Designing a minibinder against a DUF4304 protein

A phenylalanine on a loop, next door to an arginine, marks our site on the DUF4304 domain-containing protein from Bacillaceae.

The target sequence: MTKEELVKFLDGLFKTNSFIKKGRKWTMTNDELIKIIILSRSRFGNYYYLDYGITIKNIELDGLVMHIYHSLGSLNGSDFTRMMNLLNLDTSITDKDRKEELENLIQNEIFTFFSAINNENDLLSNLKNRENLNDVPLCVKKYYQIK

The starting minibinder, 82 residues long: MTDKEIEKLYIKLSQFSALRNILQNKGADNVDDEEELIEIVKEAAKIYAKSLKEQGDEKLYKKLEKVLKENADDEFVKEVLQ

The two are predicted to dock like this:
Amino acid sequence: MTKEELVKFLDGLFKTNSFIKKGRKWTMTNDELIKIIILSRSRFGNYYYLDYGITIKNIELDGLVMHIYHSLGSLNGSDFTRMMNLLNLDTSITDKDRKEELENLIQNEIFTFFSAINNENDLLSNLKNRENLNDVPLCVKKYYQIK
Amino acid sequence: MTDKEIEKLYIKLSQFSALRNILQNKGADNVDDEEELIEIVKEAAKIYAKSLKEQGDEKLYKKLEKVLKENADDEFVKEVLQ
């Protein structure tokens, strides 16, 4: 599978789920939040990361890409290795298997995450349920008054 | 630090899930300037080390310290862990 074929596949999937492509990002915006999905190429090879998260419209980004940042596979540790193989375009994985398995991971992690979070209060509830806030920016912690 | 040293350090630091998210959120993969990359990696590692200290996660803090000492110069390590 080429990068162009990967982008075309992802674009079809994300557009079907109400995301709009804008440059290198897919976004879905409401009154309070911007939901963002990013396909990024690794500095070290022909493999990619599918990153996703949320920007809170009421606070400044201050140089961040977004206020809440995840990589596909980061919420379910066993899925990270599989995600890495599926997004390494030099692997011998068939296009059919790659597409099916990527769609499953995206549905189970990215779309599940976004479906549960539609406003600032939903996002706060999500943060309070996390095991730790090690990757949550200080500006978000201050905004919600959490540790 | 040399270009090869920062690349090796970045790979090693990316094995920490939360630190990888911090690095990516600072745009580390999109930085062309190696000196800028070094500063981003340093700042991300400082943020993560501080978070581990505040949580009292001594096991992960010591693991991070070991990776830093093995892959970065003394000045870099001192700055990150201070």
């Amino acid at each position: 599978m080429t990068k162009e074929e990967l982008v075309k596949f992802l674009d079809g999937l994300f557009k079907t789920n109400s995301f709009i492509k804008k440059g290198r990002k897919w976004t879905m915006t409401n009154d309070e939040l911007i939901k963002i999905i990013i396909l990024s190429r690794s500095r070290f090879g022909n493999y990619y990361y599918l990153d996703y998260g949320i920007t809170i419209k009421n606070i400044e980004l201050d140089g961040l890409v977004m206020h809440i940042y995840h990589s596909l596979g980061s919420l379910n540790g066993s899925d990270f290795t599989r995600m890495m193989n599926l997004l390494n375009l030099d692997t011998s994985i068939t296009d059919k298997d790659r597409k099916e398995e990527l769609e499953n991971l995206i549905q189970n992690e990215i779309f599940t995450f976004f479906s549960a979070i539609n406003n600032e209060n939903d996002l706060l509830s999500n943060l309070k349920n996390r095991e730790n806030l090690n990757d949550v920016p200080l500006c978000v912690k201050k905004y919600y008054q959490i540790k | 630090m040399t270009d090869k040293e920062i690349e090796k350090l970045y790979i090693k630091l990316s094995q920490f899930s939360a630190l990888r998210n911090i690095l990516q959120n600072k745009g580390a993969d999109n930085v062309d300037d190696e000196e800028e990359l070094i500063e981003i990696v340093k700042e991300a590692a400082k943020i993560y080390a501080k978070s581990l200290k505040e949580q009292g996660d001594e096991k992960l803090y010591k693991k991070l310290e070991k990776v830093l000492k093995e892959n970065a110069d003394d000045e870099f390590v001192k700055e990150v862990l201070q």

All structures and binding outcomes here come from computation, and none from measurement.

At the start, binder helix 1 lies against target Phe44, helix 2 meets target Tyr69 and Asp135, and helix 3 reaches target Arg43 and Asn134. Each variant is made from the current lead, the best design so far, and replaces it only by outranking it.

Problem. What does N21Q, one extra methylene in binder helix 2, do?

Solution. Predicted binding is reduced. Binder Asn21 rests against target Tyr69 and hydrogen-bonds to target Asp135, whereas the variant cannot be placed reliably. The amide survives, so its reach probably matters.

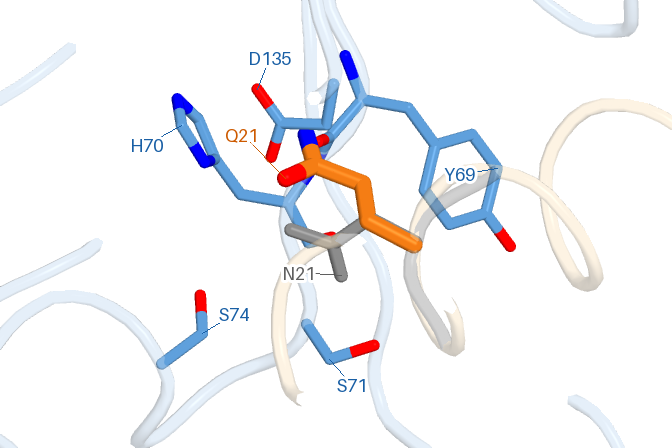
N21Q overlaid on the earlier pose near target Tyr69 and Asp135, with the old side chain gray, the new one orange and target residues blue. These views use one predicted model apiece and draw its polar contacts as dashes; only those that persist from model to model count as bonds in the text.

Problem. One turn along, how does N25L fare?

Solution. It is predicted to be severely damaging. Binder Asn25 touches target Leu64 and Tyr69 and hydrogen-bonds to the target backbone at Val65 and Met66. With leucine, no dependable pose emerges. A bulky nonpolar group may fit poorly against that polar backbone.

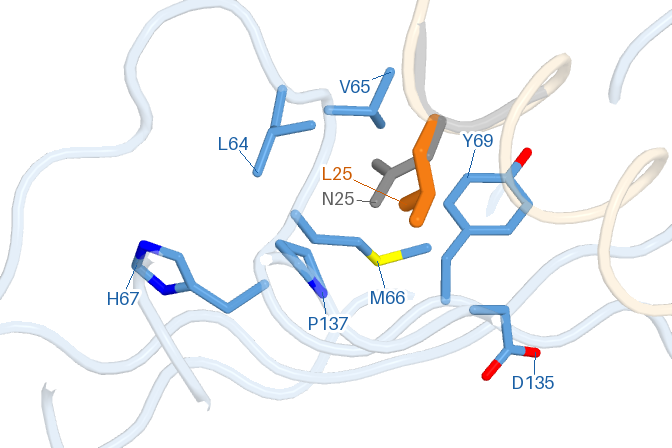
N25L overlaid on the earlier pose, beside target Leu64, Val65 and Met66.

Problem. What about E7W, a large aromatic ring in helix 1?

Solution. The variant is predicted to bind worse. Binder Glu7 leans on target Phe44, and tryptophan touches target Arg43 too. Elsewhere, new hydrogen bonds appear and the salt bridge to that arginine passes from binder Glu34 to Asp32. Perhaps these gains cannot repay removing an acid near a positive charge.

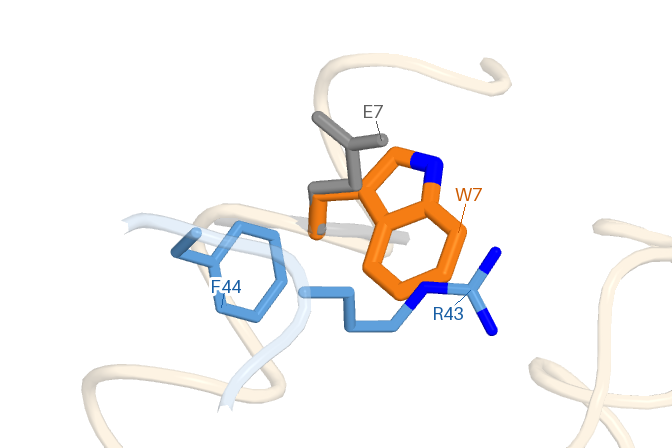
E7W with target Arg43 and Phe44.

Problem. What follows from Q55L in helix 3?

Solution. The modelled interaction gets weaker. Binder Gln55 hydrogen-bonds to target Asn134, which a leucine side chain cannot do. That loss may be why the variant's placement is uncertain.

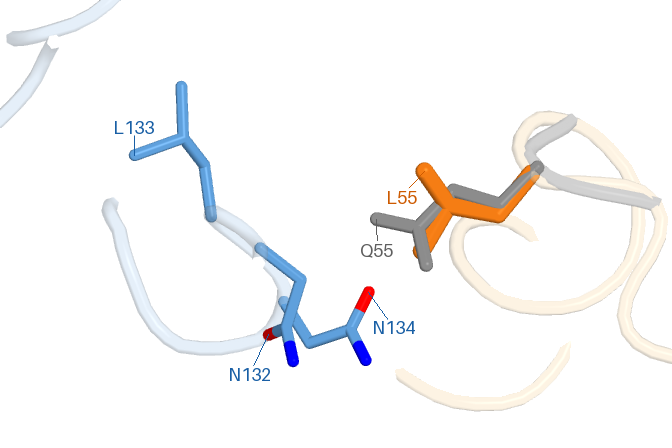
Q55L overlaid on the earlier pose, near target Leu133 and Asn134.

Problem. Does G27V, in the loop after helix 2, matter?

Solution. It is predicted to be tolerated, ranking about level, and is not kept. Neither residue holds a lasting target contact. The binder shifts, its Asn21 and Gln24 gaining contacts while its Glu34 loses the salt bridge to target Arg43, changes that may cancel.

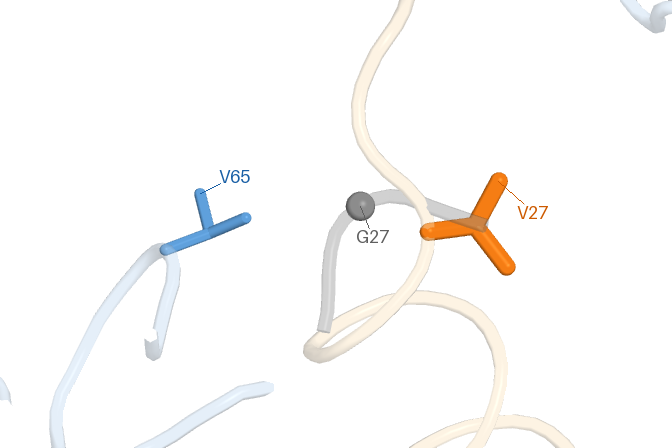
G27V with target Val65.

Problem. How does a positive charge in helix 2, I22R, play out?

Solution. Predicted binding is reduced. Binder Ile22 sits against target Asp135, yet arginine yields no trustworthy pose. An opposite charge nearby is apparently not enough.

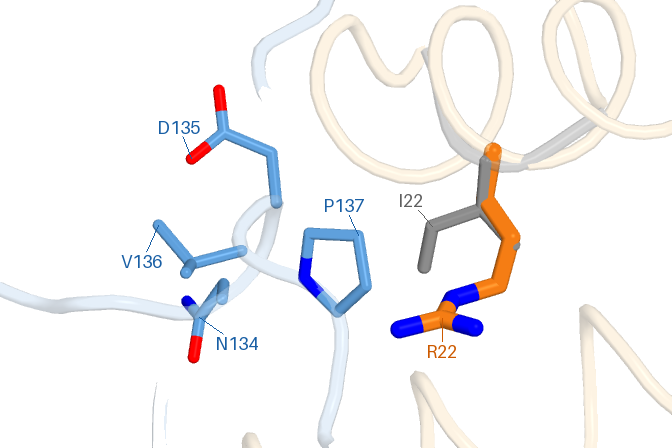
I22R with target Asn134, Asp135 and Pro137.

Problem. What would you expect of L60E in helix 4?

Solution. Predicted binding is improved, and this variant becomes the current lead. Neither leucine nor glutamate steadily touches the target here, so the contacts do not explain the gain.

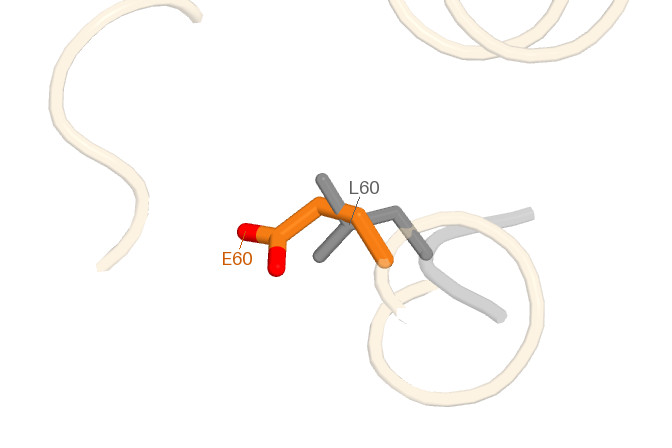
L60E, with no target residue close enough to draw.

Problem. With Glu60 now in the binder, what comes of N25M in helix 2 plus L52Y in helix 3?

Solution. The pair is predicted to bind far worse, with no reliable pose. Methionine cannot reproduce the side-chain hydrogen bonds of binder Asn25, while tyrosine replaces a leucine that only grazes target Asn134. The result echoes N25L, but either substitution could contribute.

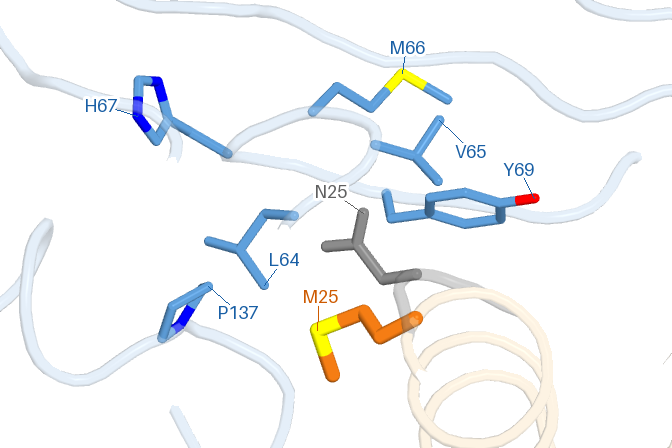
N25M with target Leu64, Val65, Met66 and Tyr69.

Problem. How does I22R behave in the current lead?

Solution. The modelled interaction gets much weaker. The arginine hydrogen-bonds to the backbone of target Asn134 instead of pairing with Asp135, and binder Asn21 loses its packing against that aspartate. The long side chain seems to disturb its neighbour's fit.

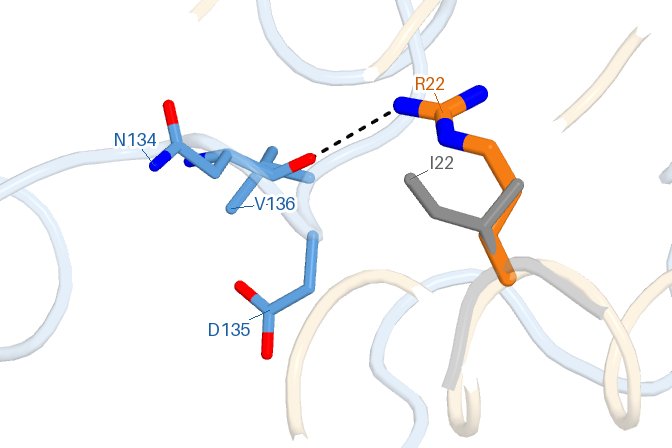
I22R with target Asn134, Asp135 and Val136.

Problem. Where does S51D in helix 3 leave us?

Solution. It is predicted to be highly damaging. Binder Ser51 nestles against target Asn134 and hydrogen-bonds to it, while the variant finds no convincing placement. Aspartate is larger, charged and unable to donate a hydrogen bond, any of which could matter.

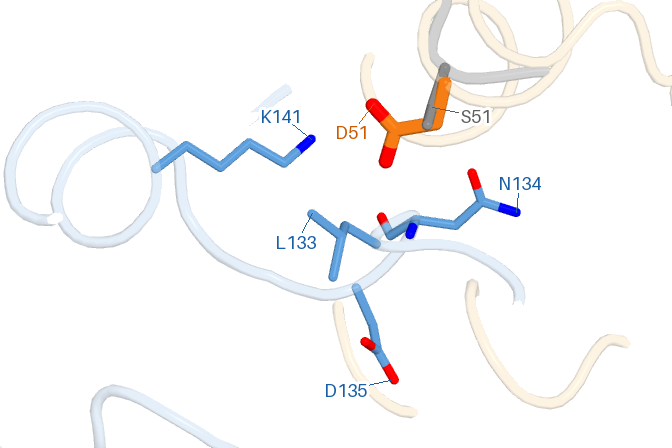
S51D overlaid on the earlier pose, near target Asn134, Asp135 and Lys141.

Problem. What if helix 2 takes both A18R and N21W?

Solution. Predicted binding is sharply reduced. In the current lead, binder Ala18 fits against target Asn134 and Asp135, and binder Asn21 hydrogen-bonds to target Asp135 and the Tyr69 backbone. The variant's pose is uncertain. Crowding is plausible at either position.

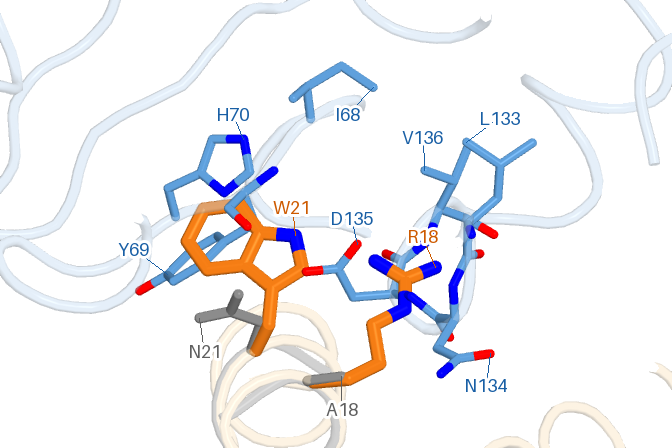
N21W and A18R overlaid on the earlier pose, near target Tyr69, Asn134 and Asp135.

Problem. And E7V in helix 1 together with N25Y in helix 2?

Solution. This variant is predicted to bind much worse. Valine still touches target Phe44 but forfeits the salt bridge that binder Glu7 makes to target Arg43 in the current lead. Tyrosine lies against target Gly63 and Leu64 without asparagine's hydrogen bonds. The binder moves, and its Arg20 and Asn21 lose hydrogen bonds to target Ser71 and Tyr69, respectively. New contacts elsewhere apparently fail to compensate.

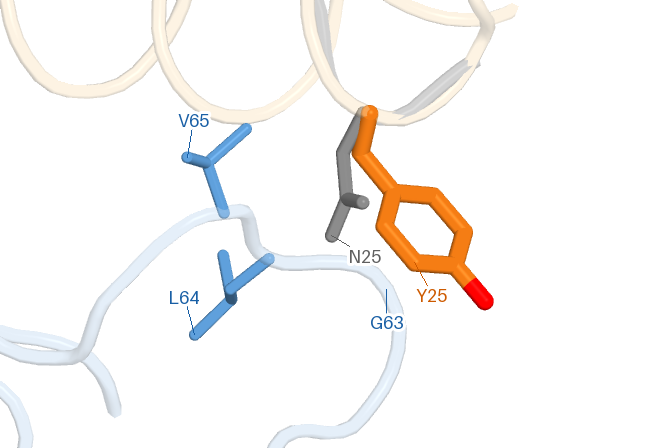
N25Y near target Gly63, Leu64 and Val65, with the old binder overlaid on the new pose.

Problem. What does an acid in helix 3, L37E, bring?

Solution. The modelled interaction gets weaker. Binder Leu37 only brushes target Arg43, and glutamate forms a salt bridge with it. However, the backbone of binder Ala28 and Val31 loses its hydrogen bonds to that arginine. The new bridge may displace a better arrangement.

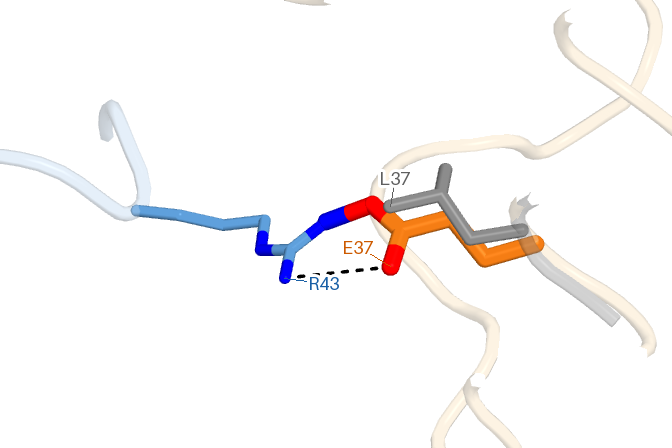
L37E with target Arg43.

Problem. How about N21R in helix 2 with D29W in the following loop?

Solution. Predicted binding is greatly reduced. The substitutions replace binder Asn21, bonded to target Tyr69 and Asp135, and binder Asp29, which rests on target Arg43. No clear pose results. Their effects cannot be separated, though every variant enlarging Asn21 has lost ground.

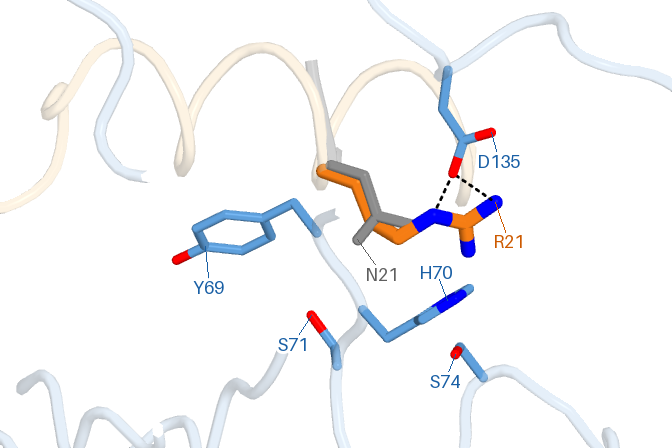
N21R with target Tyr69, Ser71 and Asp135.

Problem. Back in helix 3, what does S51H do?

Solution. It is predicted to be very damaging. Histidine keeps contact with target Asn134 but lacks serine's hydrogen bond. Together with S51D, this suggests that a small hydroxyl suits the spot.

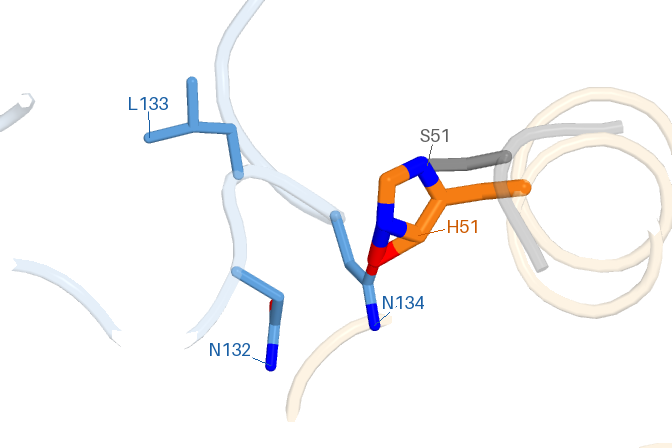
S51H with target Asn132, Leu133 and Asn134.

Problem. What happens when I6L in helix 1 accompanies N25G in helix 2?

Solution. The pair is predicted to be advantageous, and both enter the current lead. Binder Leu6 reaches target Phe44, where isoleucine had no stable contact. Glycine gives up asparagine's hydrogen bonds and only skims target Gly63 and Val65. The pose shifts: binder Asp3 gains a salt bridge to target Arg43 and binder Glu7 a hydrogen bond to target Tyr47, while binder Tyr10, Ile11 and Asn21 shed contacts. Glycine may allow a fit that bulky replacements obstruct, but neither substitution earns the credit alone.

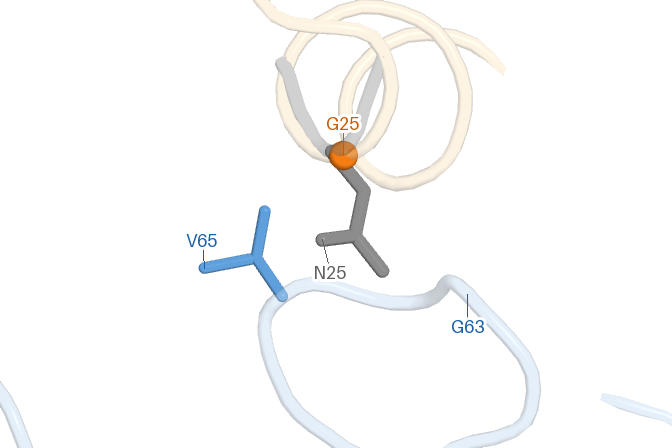
N25G near target Gly63 and Val65, with the old binder overlaid on the new pose.

Problem. What is the effect of removing a charge from helix 3 with E34L?

Solution. The modelled interaction gets stronger, and the substitution is kept. Both side chains make only glancing contact with target Arg43. Elsewhere, binder Asp29 gains contact with target Ser42 and a hydrogen bond to the Arg43 backbone, while binder Gln55 loses packing against target Lys141. The benefit may therefore be indirect.

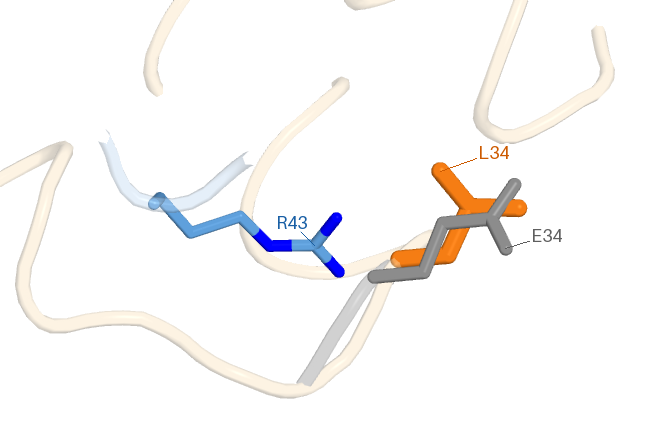
E34L with target Arg43.

The best design overall carries I6L, N25G, E34L and L60E. It is predicted to bind far better than the start, with a confidently modelled interface.

Its sequence: MTDKELEKLYIKLSQFSALRNILQGKGADNVDDLEELIEIVKEAAKIYAKSLKEQGDEKEYKKLEKVLKENADDEFVKEVLQ

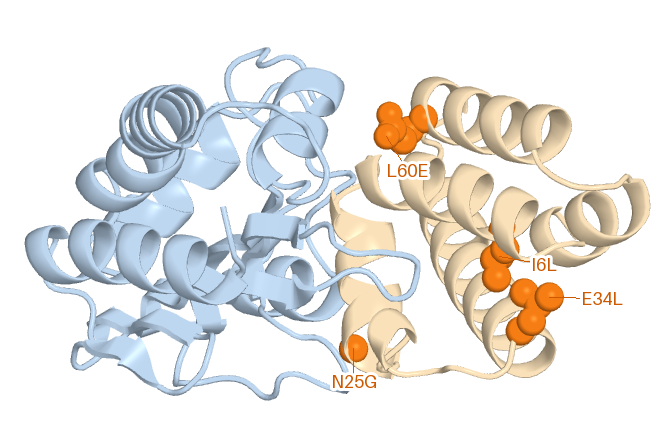
The final complex, with the target pale blue, the binder pale orange and side chains that differ from the start as orange spheres.

So what does this target want? Around target Phe44, the predictions favor nonpolar and aromatic side chains, here binder Leu6, Tyr10 and Leu37. Acids flank them, with binder Asp3 pairing with target Arg43 and binder Glu7 bonding to target Tyr47. The binder backbone at Val31 and Asp32 also holds that arginine.

In helix 2, they favor compact residues: binder Ser17 and Ala18 against target Asp135, and binder Asn21, which now bonds to the target backbone at Val65 and Met66, as Asn25 once did. The longer binder Arg20 supplies a positive charge for target Asp51. Further along, polar partners suit the site, with binder Asp57 and Glu60 bonding to target Asn134, and binder Gln55 to target Lys141.

Judging from variants of the earlier leads, the predictions favor avoiding bulk at binder positions 21 and 25, arginine at 22, nonpolar replacements at 7 and 55, aspartate or histidine at 51, and an acid at 37, where a new salt bridge comes at the expense of backbone hydrogen bonds.